The target is a glutamate–cysteine ligase sequence from Eubacteriales, possibly a single domain: MIEYENYGKLESLAELENAIEMGLDIEFLLYDTRYNISWRDNKPFICECPEGVAKFFDTSELLLQRYEVGDNPLKSLWGDMKILSM

The starting binder is a nanobody: QVQLQESGGGLVQAGSSLRLACAATGSTFRIKIMGWYRQAPGKQRGMVAIISSRGRTKYADSVKGRFTISRDNAKNTVYLQMNSLKPEDTATYYCHAMEFRVRGGELIKVDYWGQGTQVTVSS

Computed backbone of the complex, before any changes:
């Protein structure tokens, strides 16, 4: 499938954290679900695309620590993320 | 291709202010981050201040509270207001722009640099 071949991979957790902190719009696949990380009202959020409800966090660090996919915090899953755009 | 043109450098006395400008032209719609780096003789080039297209900023510790980066989205221009200049701020200041591209399993950073503008702060 062409969409799965059209992705990039992060080199580190720090790269992900910096991208979120700078306010980039990050779209990615993780375990066949599409997510969007962005900012609204000066808070970072994550949602499942396209119809998921945004979950907001006070900081990018808290988003990475507290948002879970399955039983795992997103922080621990950065290496499995397939970046579709940022 | 993106071209970056810096302006506003010069020779000033310590305690003075300067305002640098960097105008981006060309295929600028994908630029996500712009900013300023500086390099003094014998030192590595280092980040001074960066700003995203959403307006979020980051500063080097040595310039926090003295320098302010801002962006004019209509002109694709970023500014660096440099207040309370010190001799240690003497350097060539380079404008930087960056975009991301995704290709075949790679997240590619595409960097653009200006030619630099000299800032010299005398005591």
């Amino acid at each position: 499938m062409i969409e799965y071949e059209n992705y990039g991979k992060l080199e580190s957790l720090a790269e992900l954290e910096n991208a979120i902190e700078m306010g980039l719009d990050i779209e990615f696949l993780l375990y066949d679900t599409r997510y969007n990380i962005s900012w609204r009202d000066n808070k970072p959020f994550i949602c499942e695309c396209p119809e998921g409800v945004a979950k907001f966090f006070d900081t990018s660090e808290l988003l990475l620590q507290r948002y879970e996919v399955g039983d795992n915090p997103l922080k621990s899953l950065w290496g499995d993320m397939k970046i579709l755009s940022m | 291709q993106v071209q970056l043109q810096e302006s506003g450098g010069g020779l000033v006395q310590a305690g003075s202010s300067l305002r640098l400008a960097c105008a981006a032209t060309g295929s600028t719609f994908r630029i996500k981050i712009m900013g300023w780096y500086r390099q003094a003789p014998g030192k590595q080039r280092g980040m001074v201040a960066i700003i995203s297209s959403r307006g979020r900023t980051k500063y080097a510790d040595s310039v926090k509270g003295r320098f302010t980066i801002s962006r004019d989205n209509a002109k694709n221009t970023v500014y660096l207001q440099m207040n309370s200049l010190k001799p240690e701020d003497t350097a060539t200041y380079y404008c930087h722009a960056m975009e991301f591209r995704v290709r075949g399993g790679e997240l590619i950073k595409v960097d653009y640099w200006g030619q630099g503008t000299q800032v010299t702060v005398s005591s």

Residues are numbered sequentially along each chain, without an antibody scheme. All structures, and every gain or loss of binding, are computed rather than measured.

On one side of the site, target M22 lies against binder I33 in CDR1 and I50, S52 and R56 in CDR2, while binder R54 pairs with target D25. CDR3 covers the other side: binder F100 meets target L24 and M86, the loop backbone hydrogen-bonds to target Y7, and binder K109 pairs with target E15. Each mutant is built on the template, the best design so far.

R56Y in CDR2, with G104S in CDR3, is predicted to disfavor binding. Tyrosine still covers target M22, G23 and W39, but lacks arginine's hydrogen bonds to N42 and the E21 backbone. Binder S52 and R54 also lose bonds to the target backbone. Position 104 stays peripheral, so the thinner polar network is the likelier cause.

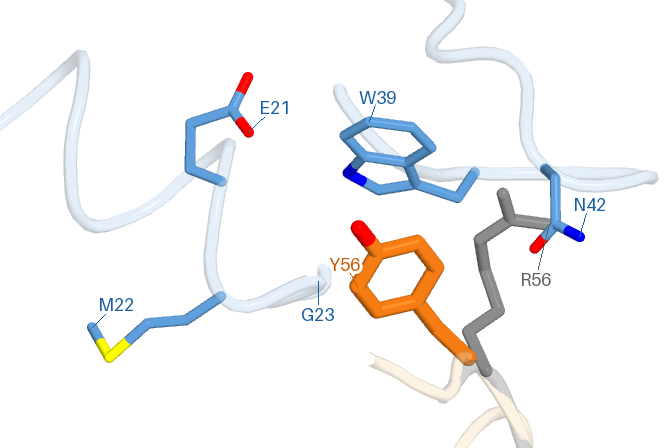
R56Y near target E21, M22, W39 and N42, with the old binder overlaid on the new pose, the old side chain gray, the new orange and the target blue. In every panel, a dashed line is a polar contact in that particular model; the text follows the consensus of the predictions, so the two can differ.

Relative to the template, F100W and V102T in CDR3 make the modelled interaction weaker. Tryptophan keeps the same target partners, L24 and M86, while threonine keeps Y7 and trades N6 for G8 and I83. These contacts do not explain the decline.

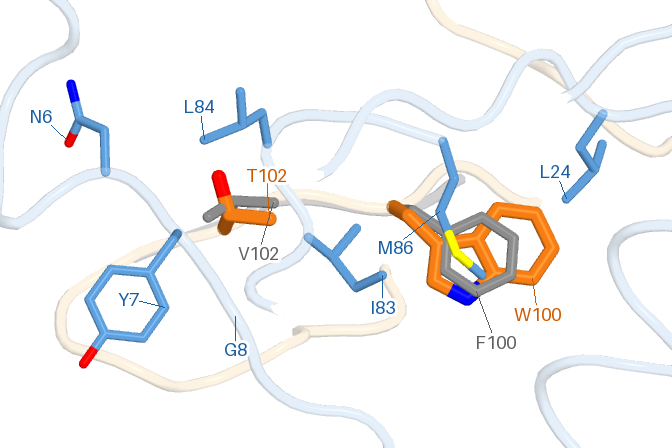
F100W and V102T beside target N6, Y7, L24, I83 and M86.

I33F with R54K appears, in the model, to improve binding. The CDR1 phenylalanine spans target M22 and L24, and binder K32 and K58 gain contact with L24 and M22, respectively. K54 keeps the salt bridge to target D25 but gives up hydrogen bonds to G23 and S38. Broader hydrophobic packing may outweigh that loss. Both mutations enter the template.

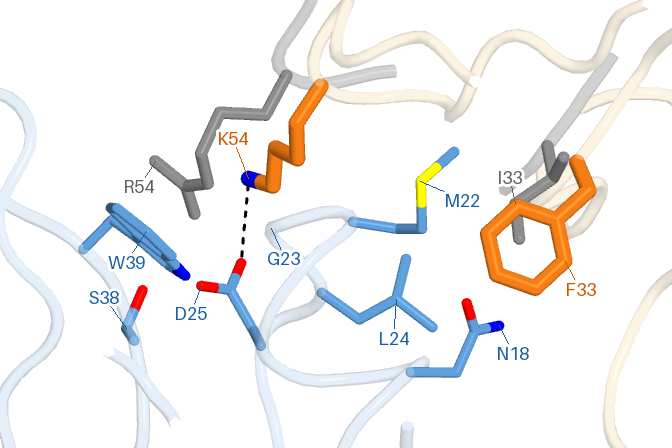
I33F and R54K with target M22, G23, L24, D25 and S38.

Swapped into the template, M98L and K109R in CDR3 boost predicted binding. Position 98 has no lasting target contact either way. R109 retains the salt bridge to target E15 and adds E11, plausibly because its broad guanidinium group can span neighboring carboxylates, though its effect is not isolated. Both mutations are carried forward.

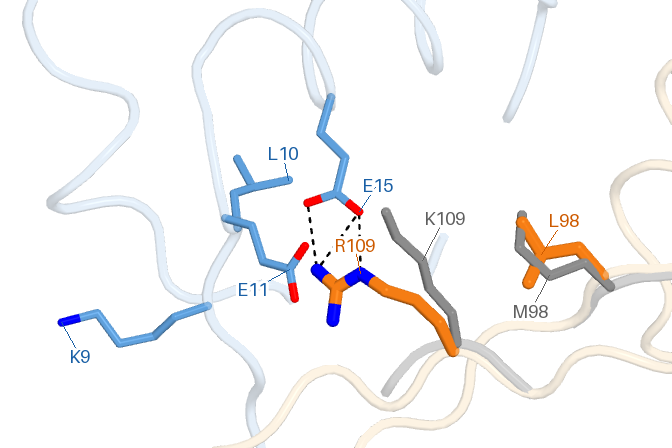
K109R and M98L, with target K9, L10, E11 and E15.

R56K with L107H strongly disfavors binding in the model. Lysine preserves the CDR2 charge but loses the hydrogen bonds to target E21 and N42. In CDR3, histidine drops leucine's contact with target K9 and sets a more polar ring against G8 and M86. Either change could be costly.

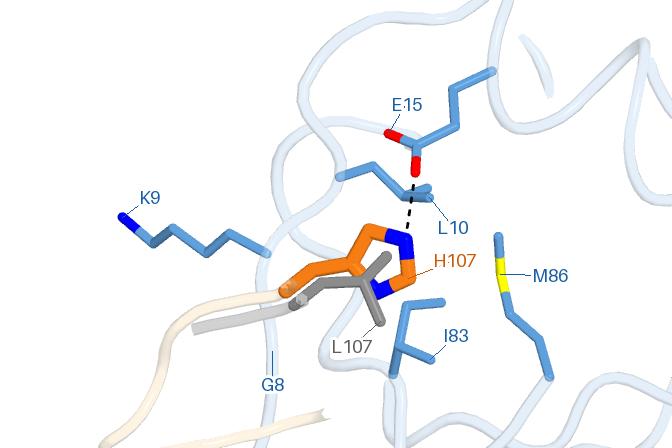
L107H near target G8, K9 and M86.

Compared with the template, L107A and R109V make the predicted interaction far weaker. The mutant has no reliable placement, so only the old contacts offer clues. Alanine removes most of a side chain that rested on target G8, K9 and M86, and valine cannot form salt bridges with E11 and E15.

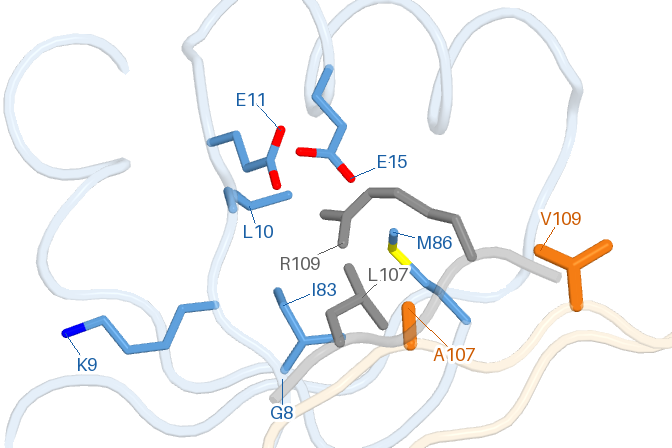
L107A and R109V with target G8, E11, E15 and M86.

S53M, T57S, R103Y and G105P together appear to impair modelled binding severely. Positions 53, 57 and 103 only graze the target, but G105 shares a backbone hydrogen bond with target Y7. Proline, which lacks an amide hydrogen and restricts the loop, loses that bond. Binder G104 takes it over, apparently without compensating.

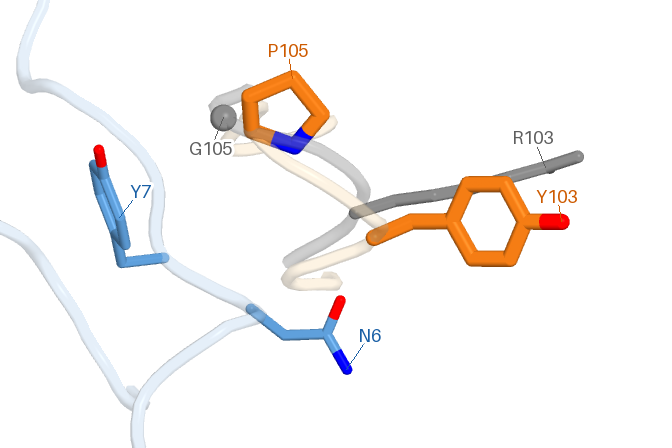
G105P and R103Y beside target N6 and Y7.

Introduced into the template, T57D and R109I sharply reduce predicted binding, leaving the pose uncertain. T57 sits at the CDR2 fringe of the interface, whereas R109 engages target E11 and E15. Removing that positive charge while adding a negative one probably suits this acidic target poorly.

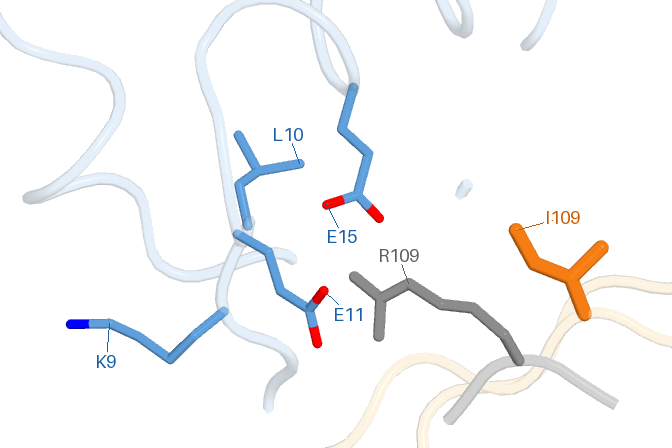
R109I near target E11 and E15.

Within CDR3, E106L with R109K is expected to disfavor binding. Leucine keeps the backbone bond to target Y7. Lysine reaches target E15 but no longer E11, and binder G104 loses its bond to target N6. This suggests that position 109 needs arginine's shape as well as its charge.

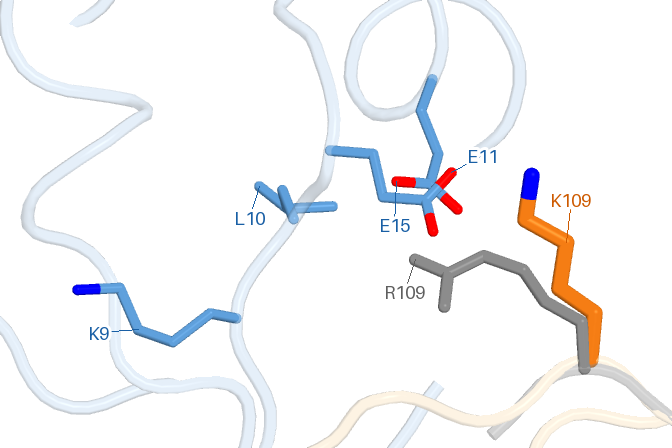
R109K with target K9, L10, E11 and E15.

Relative to the template, S52A and R56K in CDR2 weaken the computed interaction. Both new residues still touch target M22, but alanine has no hydroxyl to bond with its backbone, and lysine again misses E21 and N42. Binder K54 also leaves target G23. Packing alone seems a poor substitute for these hydrogen bonds.

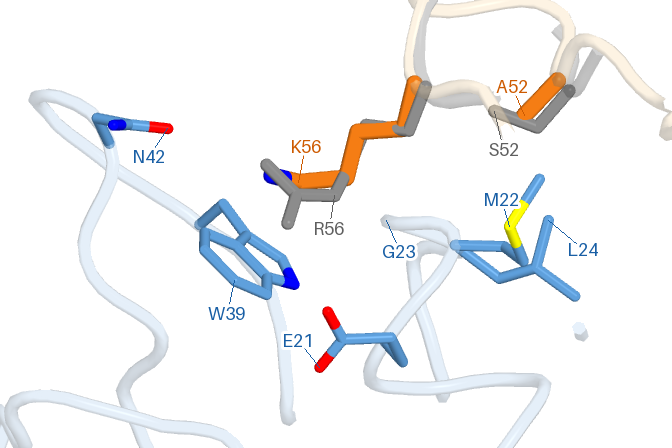
S52A and R56K around target E21, M22, W39 and N42.

S52R, F100Y, R103H and G104N appear to impair predicted binding greatly. New hydrogen bonds join Y100 to target E15 and R52 to the target G23 backbone, and binder K58 pairs with target E21. However, position 52 loses its bond to M22, position 104 its bond to N6, and K54 its salt bridge to D25. New polar contacts need not repay those they displace.

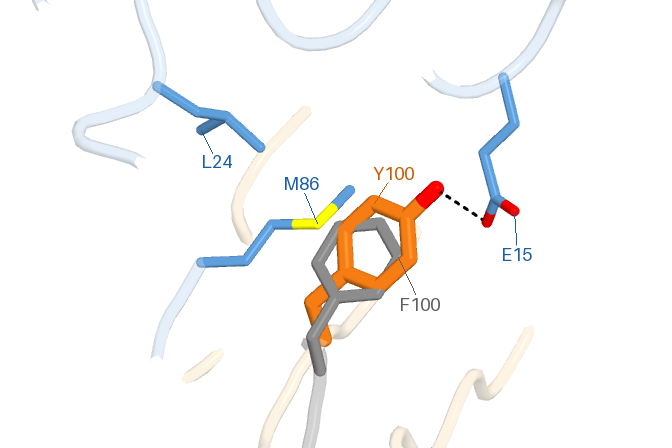
F100Y among target E15, L24 and M86.

Swapped into the template, I50V and T57M in CDR2, with F100M and V110I in CDR3, boost computed binding. Position 50 still meets target M22, 100 still meets M86, 57 stays marginal and 110 makes no lasting contact. The benefit may be indirect: binder K32 gains a hydrogen bond to the target M86 backbone, V102 reaches I83, and G105 switches its backbone bond from Y7 to N6. No single mutation can be credited, and all four join the template.

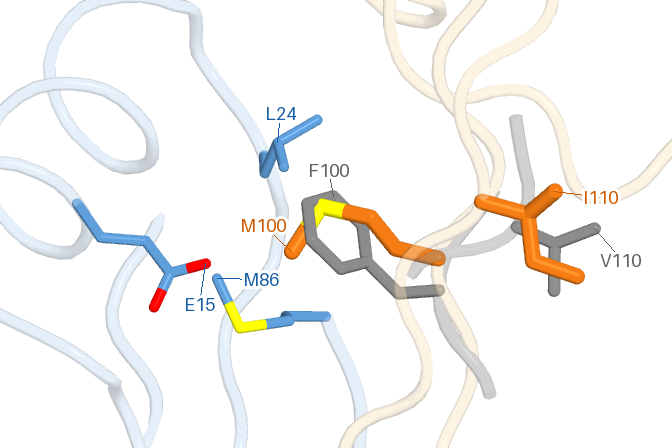
F100M and V110I, with target E15, L24 and M86.

F33S in CDR1, with R109V in CDR3, is predicted to disfavor binding heavily, and no dependable pose emerges. Serine removes the ring covering target M22 and L24. Valine cannot replace an arginine that now bonds to the target K9 backbone as well as E11 and E15. Both sides of the site probably suffer.

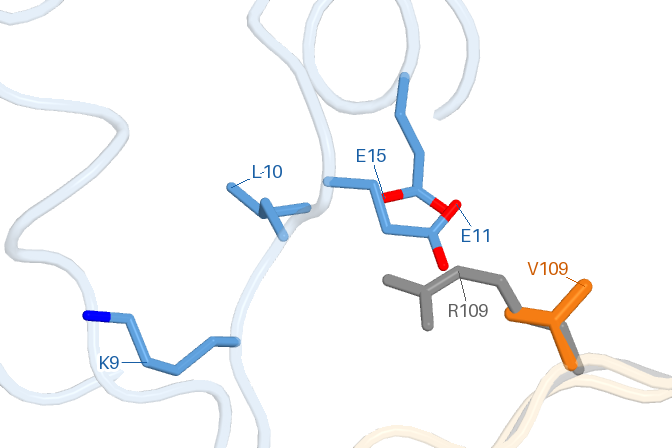
R109V overlaid on the earlier design's pose, near target K9, E11 and E15.

Against the template, F33Y and S52T make the modelled interaction much weaker. Both still touch target M22, but tyrosine loses L24 and threonine loses the bond to the M22 backbone. Binder K32, K54 and K58 shed contacts with target L24, G23 and N18, respectively. This region may have little room for an added hydroxyl or methyl group.

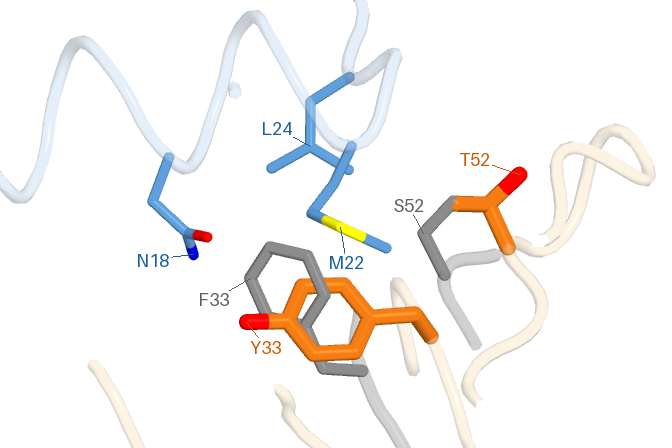
F33Y and S52T beside target N18, M22 and L24.

F33W with K58Y appears to impair computed binding severely, and the model cannot place the mutant reliably. In the template, both positions touch target M22, and K58 in CDR2 hydrogen-bonds to target N18. The bulkier replacements may crowd this patch.

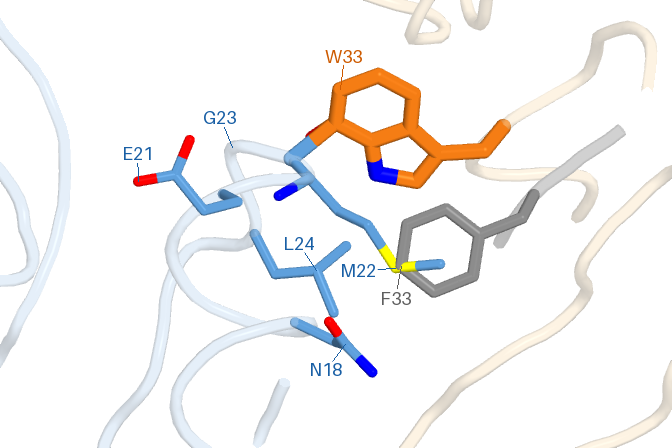
F33W near target N18, M22 and L24.

Placed in the template, K32Q, V50I, K58R and V102K greatly reduce predicted binding, with no trustworthy pose. The mutations alter the residues lying on target L24, M86, M22 and N18, and put a charge where valine met Y7 and I83. Isoleucine was accommodated at 50 earlier, so the others are likelier culprits, but the cause is unresolved.

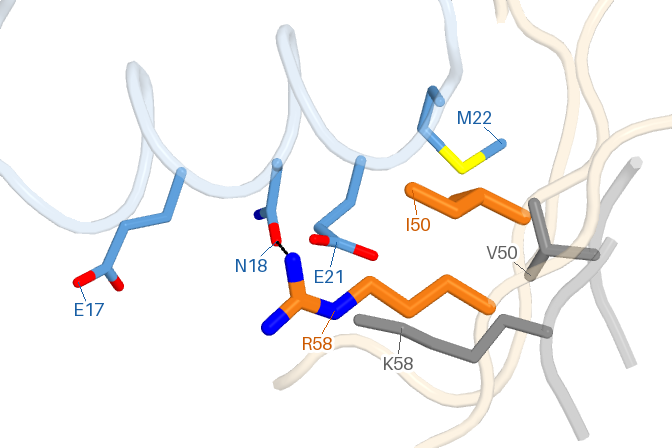
K58R and V50I with target E17, N18, E21 and M22.

The best design carries I33F, I50V, R54K, T57M, M98L, F100M, K109R and V110I. It has a confidently modelled interface and is predicted to bind far better than the starting nanobody.

Its sequence is: QVQLQESGGGLVQAGSSLRLACAATGSTFRIKFMGWYRQAPGKQRGMVAVISSKGRMKYADSVKGRFTISRDNAKNTVYLQMNSLKPEDTATYYCHALEMRVRGGELIRIDYWGQGTQVTVSS

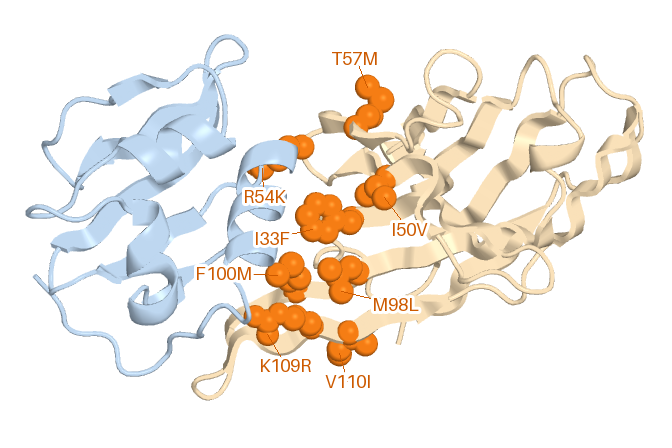
The final complex, with the target pale blue, the binder pale orange and side chains that differ from the start as orange spheres.

The predictions favor a binder that surrounds target M22 with close packing and hydrogen bonds: phenylalanine at 33 extending to L24, a small aliphatic residue at 50, serine at 52 for the M22 backbone, and arginine at 56 for E21 and N42. Binder lysines at 32, 54 and 58 engage target M86, D25 and N18, respectively. In CDR3, they favor nonpolar side chains at 100, 102 and 107 around target I83 and M86, glycines at 104 and 105 beside N6, and arginine at 109 for E11 and E15.

Because the mutations come in groups, each preference is an inference. The recurring patterns argue against uncharged residues at 109, replacements for S52 or R56, and a smaller, larger or more polar residue in place of F33. With less evidence, they also discourage bigger rings at 100, proline at 105 and loss of leucine at 107.